Antibody Fv mutants against a glutaredoxin

The target is glutaredoxin from Candidatus Nanohalobia.

Target sequence: MSEEIEVFTTPTCPYCTKIKKWLDENNHSYKEHNVGEDKEQAKRMIQRTGQRGVPQTFIGDETVLGFQPDKIEKAIQKEIES

Starting Fv, numbered sequentially along each chain: VH: QVQLQQSDAELVKPGASVKISCKASGYDAKYVVMHWVKQKPEQGLEWIGYILIDNGNAKYNEKFKGKATLTADKSSSTAYMQLNSLTSEDSAVYFCKMLPIDYWGQGTTLTVSS VL: DIVMTQSQKFMSTSLGNRVSVTCKASQNIGIALAWFQQKPGQSPKTLIYSASIRHSGVPDRFTGSGSGTDFTLTINNVQSEDLAEYFCQQEYSSTYTFGGGTKLEIK

Co-folded model of the target and the binder:
Amino acid sequence: MSEEIEVFTTPTCPYCTKIKKWLDENNHSYKEHNVGEDKEQAKRMIQRTGQRGVPQTFIGDETVLGFQPDKIEKAIQKEIES
Amino acid sequence: QVQLQQSDAELVKPGASVKISCKASGYDAKYVVMHWVKQKPEQGLEWIGYILIDNGNAKYNEKFKGKATLTADKSSSTAYMQLNSLTSEDSAVYFCKMLPIDYWGQGTTLTVSS
Amino acid sequence: DIVMTQSQKFMSTSLGNRVSVTCKASQNIGIALAWFQQKPGQSPKTLIYSASIRHSGVPDRFTGSGSGTDFTLTINNVQSEDLAEYFCQQEYSSTYTFGGGTKLEIK
């Protein structure tokens, strides 16, 4: 089964828009958390990574900070192979 | 409500170690991420690292590896920073800063003097 | 490390004026930028995060703008209590870095 991908974003974040577009173009489904509105998801994000800057992408037990599609791709492949 | 209380100022000799504490109150310790920041007189701010109070996982600025050791006590909601092999370059005010609420402690002045 | 540059170390202004503090990142950091105020003898206080979002309790005369590499903190209707040093910080990378600071003086 594929792992759920979660993306933590804010509405005015250009890199958040880019990462969602990249995920769509590469046929990866994901759940989006707007951390400007959803304070519980903001807490969960910060508790896991220690940082509040967006975007952040959770792939299983892996986390990727910022717009780093190569790292996201590697993390997705790792979850598929496990 | 939410408060950060740091330990008192320290005057120590070169070569010693010191342990600075930062207690968070009024917030669930499970969610506290404690950052540490150094400020020397007439200089800017320097990020040291952070620690997750819940499980003690820490991340460090490479410049401070070996100098600083971060630990935490979840039951008291307290983060600690130990500074080793002190020199005059370590004389500074040290701040803790918590997330997600984004509060700063009052600062702990460390003076390393012979 | 991402270098944060505040090109003006000192700025002087008068009550009621508008002043702009600038900060430049050595690489694109999106909107992952915070602004802090430090009054003499005090700890820093967070003013702005995510480039433009005011922290709770910060007066609306403080505004943040910019994205990418160039960021501005604007203080409208400067008050006497705005005498402080202002720092930017990038929150994009795993190693946080601060600008060198800008001291604002009120004539």

All structures and binding changes described here are computational predictions, not experimental observations.

Mutant 1. Light-chain E91->N replaces a CDR-L3 glutamate that lies against target R52 and forms a salt bridge with it. Computed binding is about the same as for the starting design, which remains the template, the best design so far. N91 makes a backbone hydrogen bond to target T12, and the Fv sits on the target differently. Because the whole pose changes, the tie says little about what the salt bridge is worth in the original arrangement.

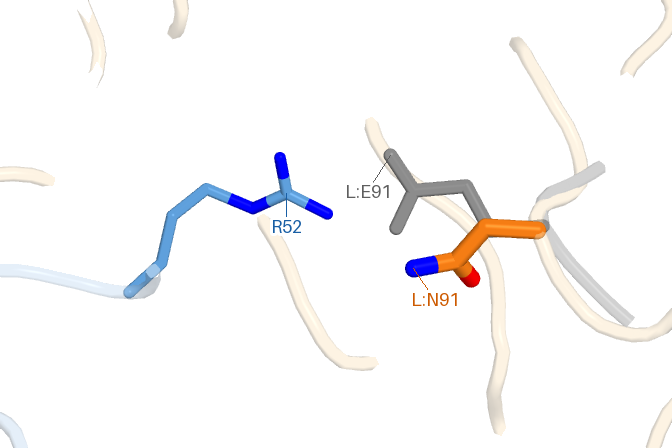
Light-chain E91->N near target R52, with the old binder laid onto the new pose, the old side chain in gray, the new one in orange and the target in blue. These views use one predicted model apiece and draw its polar contacts as dashes; the text follows the consensus of the predictions, so the two can differ.

Mutant 2. Heavy-chain Y50->H changes a CDR-H2 tyrosine that hydrogen-bonds to the backbone of target T49 and rests on target G50. The mutant ranks better and becomes the template. H50 keeps the G50 contact without the hydrogen bond. Elsewhere, heavy-chain D102 now packs against target R52, and light-chain S93 gains a backbone hydrogen bond to target Q51. The smaller ring may let this target loop settle more closely between the two chains.

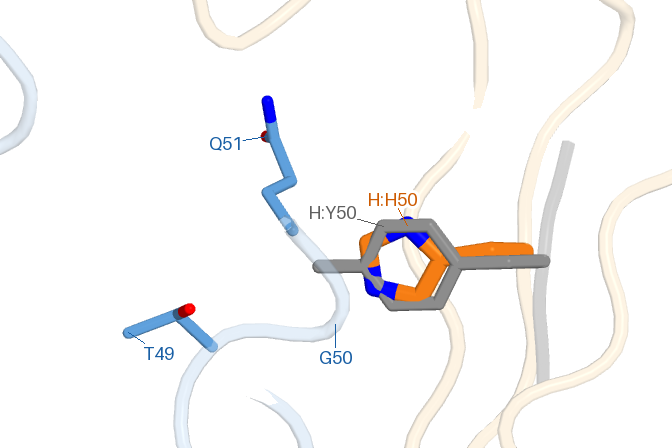
Heavy-chain Y50->H beside target T49, G50 and Q51.

Mutant 3. Heavy-chain H50->Y restores the tyrosine where histidine contacts target G50, while light-chain A32->S adds a hydroxyl to a CDR-L1 residue that grazes target G53. The predicted loss is large, and the template stays. The mutant cannot be placed reliably on the target, so there are no new contacts to interpret. Undoing the previous gain plausibly contributes, but this pair does not separate the two effects.

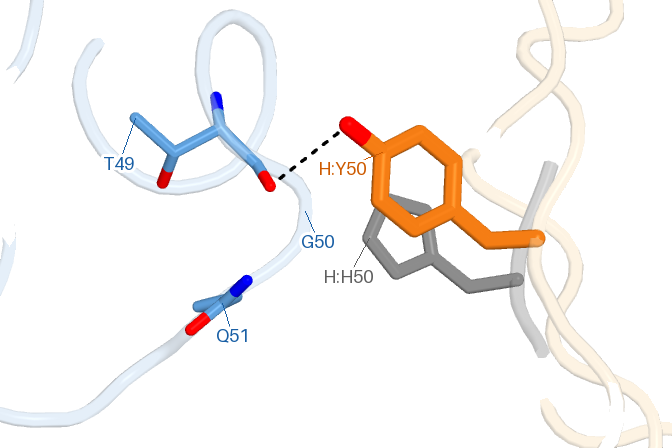
Heavy-chain H50->Y with target T49, G50 and Q51.

Mutant 4. Light-chain Y96->W enlarges a CDR-L3 aromatic residue that leans on target Q51 in the template. Computed binding goes up, and the replacement is carried forward. W96 hydrogen-bonds to Q51, and the backbone hydrogen bond to that glutamine passes from light-chain S93 to S94. Tryptophan offers an NH donor on a broad, rigid ring, which may meet the glutamine in a more favorable geometry.

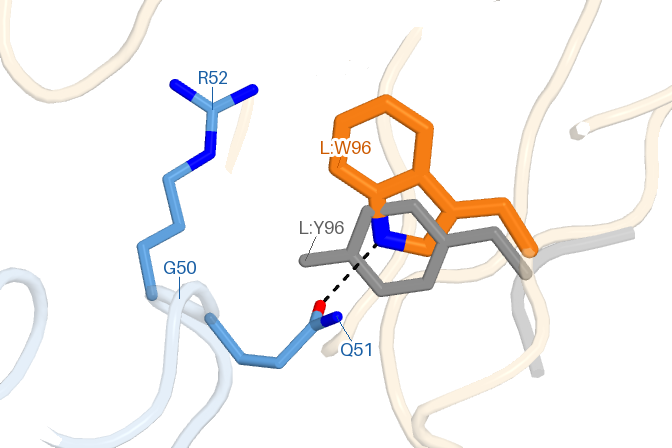
Light-chain Y96->W next to target G50, Q51 and R52.

Mutant 5. Heavy-chain V33->A trims a CDR-H1 side chain touching target I46 and G50, and light-chain Y49->D replaces a framework tyrosine lying against target R52. The pair comes out ahead in the prediction, and both replacements enter the template. A33 touches only G50, while D49 stays against R52 and adds a salt bridge. Heavy-chain H50 gains a hydrogen bond to the target T49 backbone and light-chain I31 reaches target P14, although heavy-chain K30 loses its backbone hydrogen bond to target Q47. More negative charge beside the arginine is a plausible explanation, but the room left by alanine could also matter.

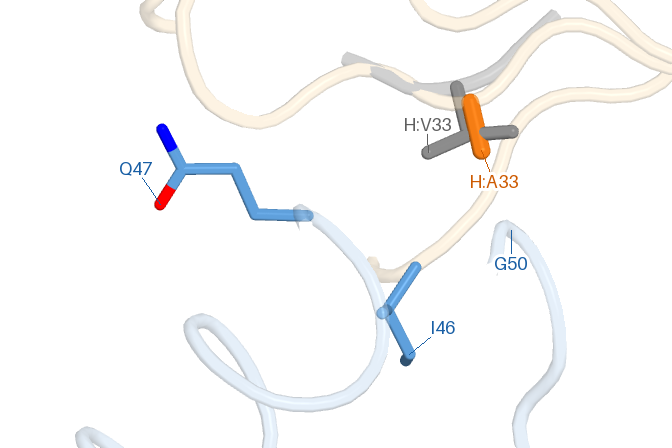
Heavy-chain V33->A with target I46, Q47 and G50.

Mutant 6. Light-chain S94->F puts a large hydrophobic ring on a CDR-L3 residue that makes a backbone hydrogen bond to target Q51. The ranking is essentially unchanged, so the template keeps serine. F94 preserves the bond and adds contact with target L65. A main-chain bond can survive a change of side chain, and the added packing apparently brings no net benefit.

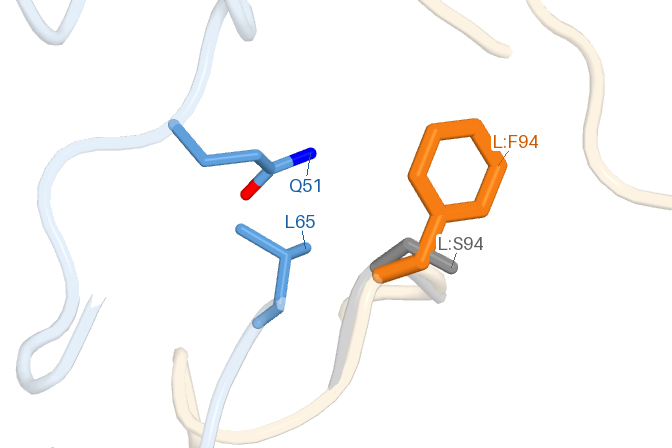
Light-chain S94->F near target Q51 and L65.

Mutant 7. Light-chain A32->S is now made alone, at an alanine with no consistent target contact in the current template. It is predicted to be harmless, but offers no gain and is not kept. S32 only brushes target G53 and V54, probably too lightly to matter. This suggests that serine alone does not explain mutant 3, although the template has changed since then.

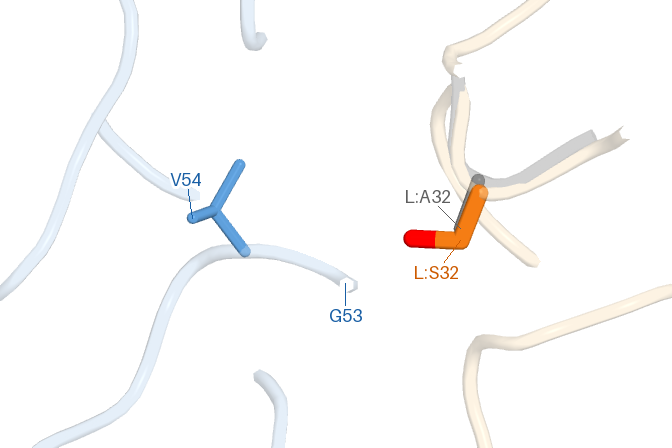
Light-chain A32->S beside target G53 and V54.

Mutant 8. Light-chain I31->F enlarges a CDR-L1 residue contacting target C13 and P14, and light-chain D49->Y removes an aspartate salt-bridged to target R52. This mutant ranks worse and is set aside. F31 keeps the isoleucine's contacts and extends to target T12, while Y49 lies against R52 with no charge to pair with it. The missing salt bridge is a likely cause, consistent with mutant 5, but neither mutant isolates position 49, and the phenylalanine may carry its own cost.

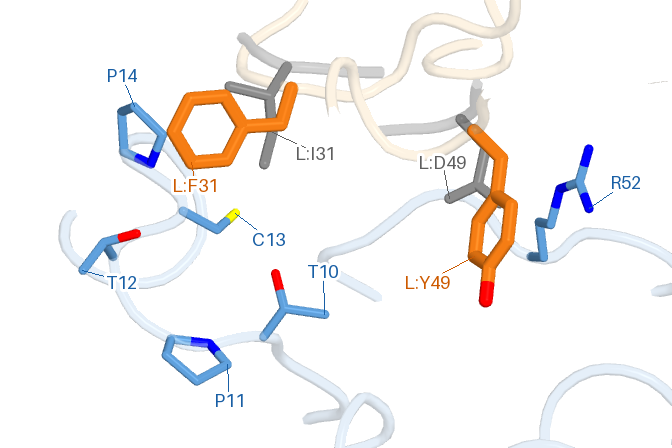
Light-chain I31->F and D49->Y with target T10 through P14 and R52.

Mutant 9. Heavy-chain P100->E replaces a CDR-H3 proline that rests on target I46. Computed binding goes down sharply, and proline stays. E100 still contacts I46, and heavy-chain L99 gains contact with target Q51. However, heavy-chain A33 leaves target G50, heavy-chain D54 loses its hydrogen bond to target Q47, and the light-chain D49 salt bridge to target R52 breaks. Such scattered losses suggest that proline holds the loop in a shape the wider interface depends on. A carboxylate is also a poor partner for isoleucine.

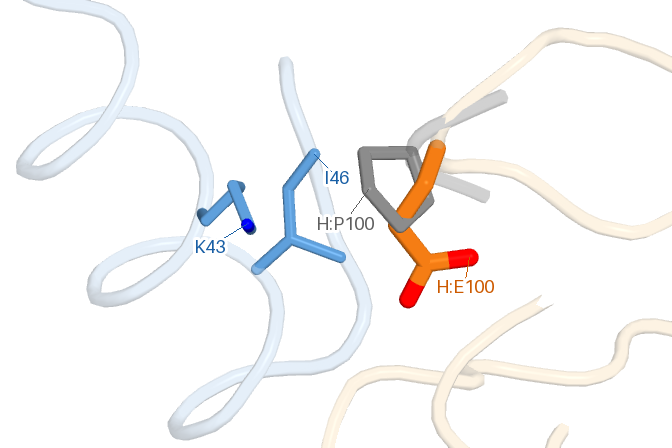
Heavy-chain P100->E near target K43 and I46.

Mutant 10. Heavy-chain L99->G removes a CDR-H3 side chain that packs against target R52. The mutant comes out far behind the template in the prediction and is dropped. No dependable model of the complex emerges. Leucine probably supports the arginine's long side chain, whereas glycine would leave a gap and make the loop more flexible.

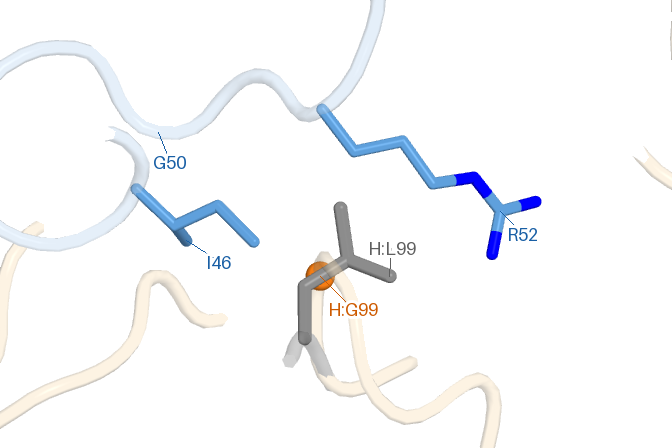
Heavy-chain L99->G laid onto the template's pose, with target I46, G50 and R52.

Mutant 11. Heavy-chain H35->L replaces a CDR-H1 histidine that hydrogen-bonds to the backbone of target G50. The result is a large predicted loss, leaving the template as it is. The mutant's placement is too uncertain to assign contacts. A leucine side chain cannot hydrogen-bond, so it may leave a polar group of the target backbone without a partner.

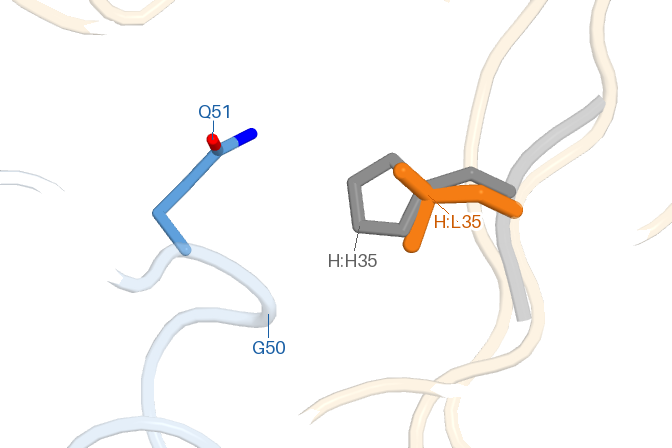
Heavy-chain H35->L overlaid on the template's pose, beside target G50 and Q51.

Mutant 12. Heavy-chain D54->Q puts a longer, neutral side chain at a CDR-H2 position that hydrogen-bonds to target Q47. Computed binding holds about level, and the template retains aspartate. Q54 also bonds to Q47, while heavy-chain K30 trades its packing on that residue for a backbone hydrogen bond. A polar partner seems to be enough here, with no need for a negative charge.

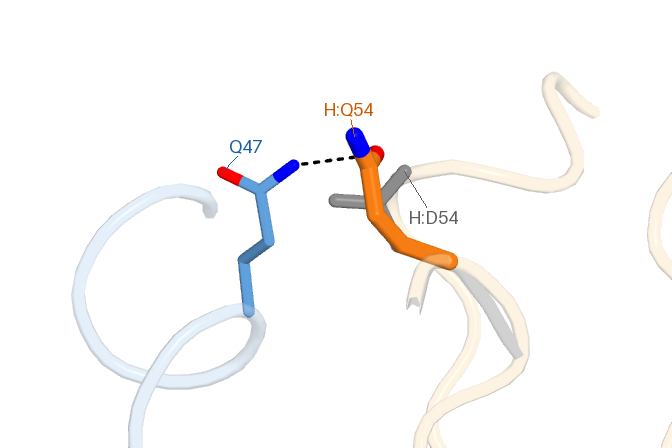
Heavy-chain D54->Q with target Q47.

Mutant 13. Heavy-chain H35->E puts an acidic residue in place of the histidine bonded to the target G50 backbone. It ranks far worse and is not adopted. As with leucine, no trustworthy pose is found, so polarity alone appears insufficient. Histidine can donate a hydrogen bond to a backbone carbonyl, which neither leucine nor charged glutamate can do. That ability, or the fit of the flat ring, could explain both results.

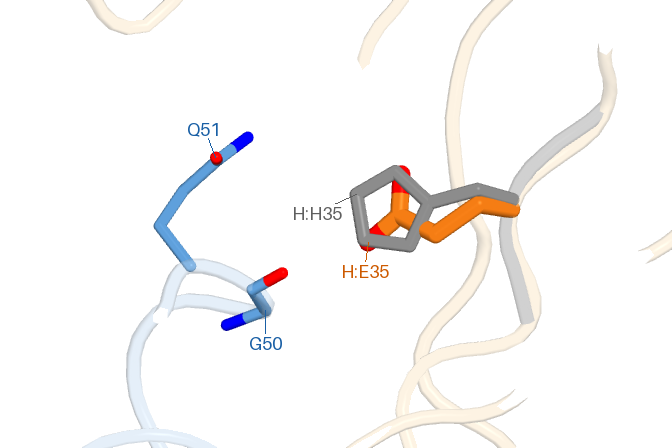
Heavy-chain H35->E laid onto the template's pose, near target G50 and Q51.

Mutant 14. Heavy-chain Y31->H shrinks a CDR-H1 ring lying across target K43 and Q47, and light-chain G30->A adds a methyl to a CDR-L1 glycine that skims target Y15. Together they are predicted to be very harmful, and neither is kept. H31 hydrogen-bonds to Q47 but lacks the tyrosine's packing, and heavy-chain K30 again swaps packing on Q47 for a backbone bond. A30 presses on Y15, while light-chain N28 loses its backbone hydrogen bond to Y15 and light-chain I31 leaves target P14. Reduced cover of the target helix, a displaced CDR-L1, or both could be responsible.

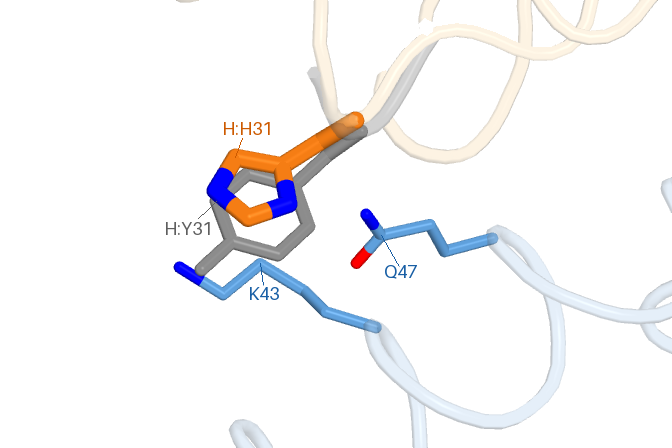
Heavy-chain Y31->H beside target K43 and Q47.

Mutant 15. Heavy-chain D54->Y replaces the aspartate bonded to target Q47. With it comes light-chain Y92->R, at a CDR-L3 tyrosine that contacts target Y15 and G66 and hydrogen-bonds to the target F67 backbone. Computed binding falls steeply, and the template stands. Y54 makes only glancing contact with Q47, as does R92 with target Y15, L65 and F67. Hydrogen bonds from heavy-chain H50 to target T49 and from light-chain N28 to target Y15 disappear, and heavy-chain K30 shifts from packing to a backbone bond with Q47. Neither new side chain seems to do its predecessor's job, and their shares of the loss cannot be separated.

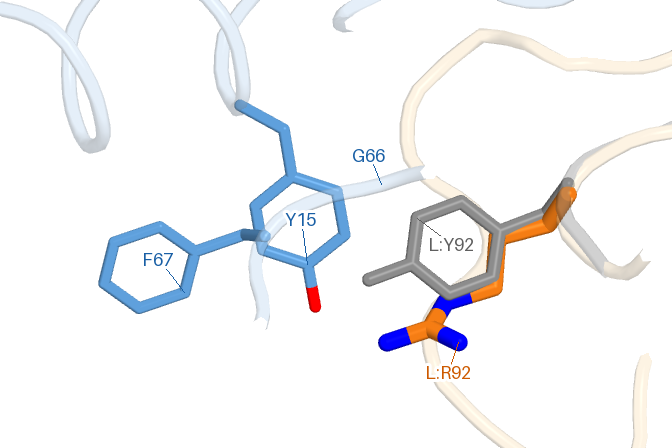
Light-chain Y92->R with target Y15, G66 and F67.

The best design overall is mutant 5, carrying heavy-chain V33->A and Y50->H with light-chain Y49->D and Y96->W. It ranks far better than the starting Fv, and its interface is predicted with confidence.

Final sequence: VH: QVQLQQSDAELVKPGASVKISCKASGYDAKYVAMHWVKQKPEQGLEWIGHILIDNGNAKYNEKFKGKATLTADKSSSTAYMQLNSLTSEDSAVYFCKMLPIDYWGQGTTLTVSS VL: DIVMTQSQKFMSTSLGNRVSVTCKASQNIGIALAWFQQKPGQSPKTLIDSASIRHSGVPDRFTGSGSGTDFTLTINNVQSEDLAEYFCQQEYSSTWTFGGGTKLEIK

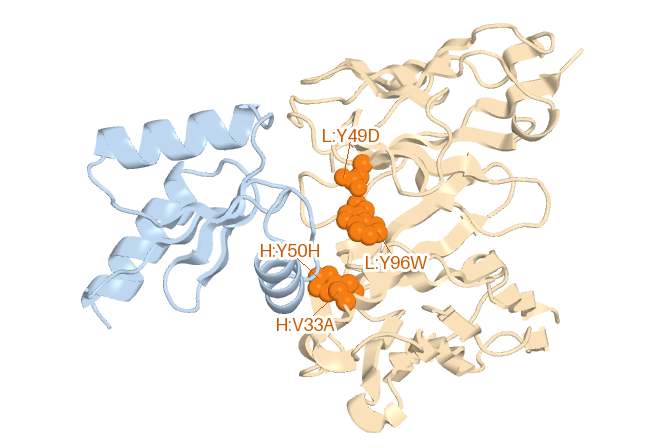
The whole final complex, with the target in pale blue, the binder in pale orange and the side chains that differ from the start as orange spheres.

The predictions favor a binder that surrounds the target stretch from T49 to R52. Target R52 is met by acidic side chains at light-chain D49 and E91 and heavy-chain D102, with hydrophobic support from heavy-chain L99, despite the like charge of heavy-chain K97 nearby. The backbone of target T49 and G50 suits histidines at heavy-chain 50 and 35, with a small residue accepted at heavy-chain 33. Against target Q51, tryptophan is preferred to tyrosine at light-chain 96.

On the flanks, the favored design keeps heavy-chain Y31 and P100 against the target helix bearing K43, I46 and Q47, with either aspartate or glutamine at heavy-chain 54 as a hydrogen-bond partner. Light-chain N28, I31 and Y92 cover target C13 to Y15, and Y92 also reaches target G66 and F67.

The predictions most clearly disfavor leucine or glutamate at heavy-chain 35, glycine at heavy-chain 99 and glutamate at heavy-chain 100. They also caution against giving up heavy-chain Y31 or light-chain D49 and Y92, though that evidence comes only from paired replacements. Extra peripheral contact from light-chain 32 or 94 brings no predicted gain.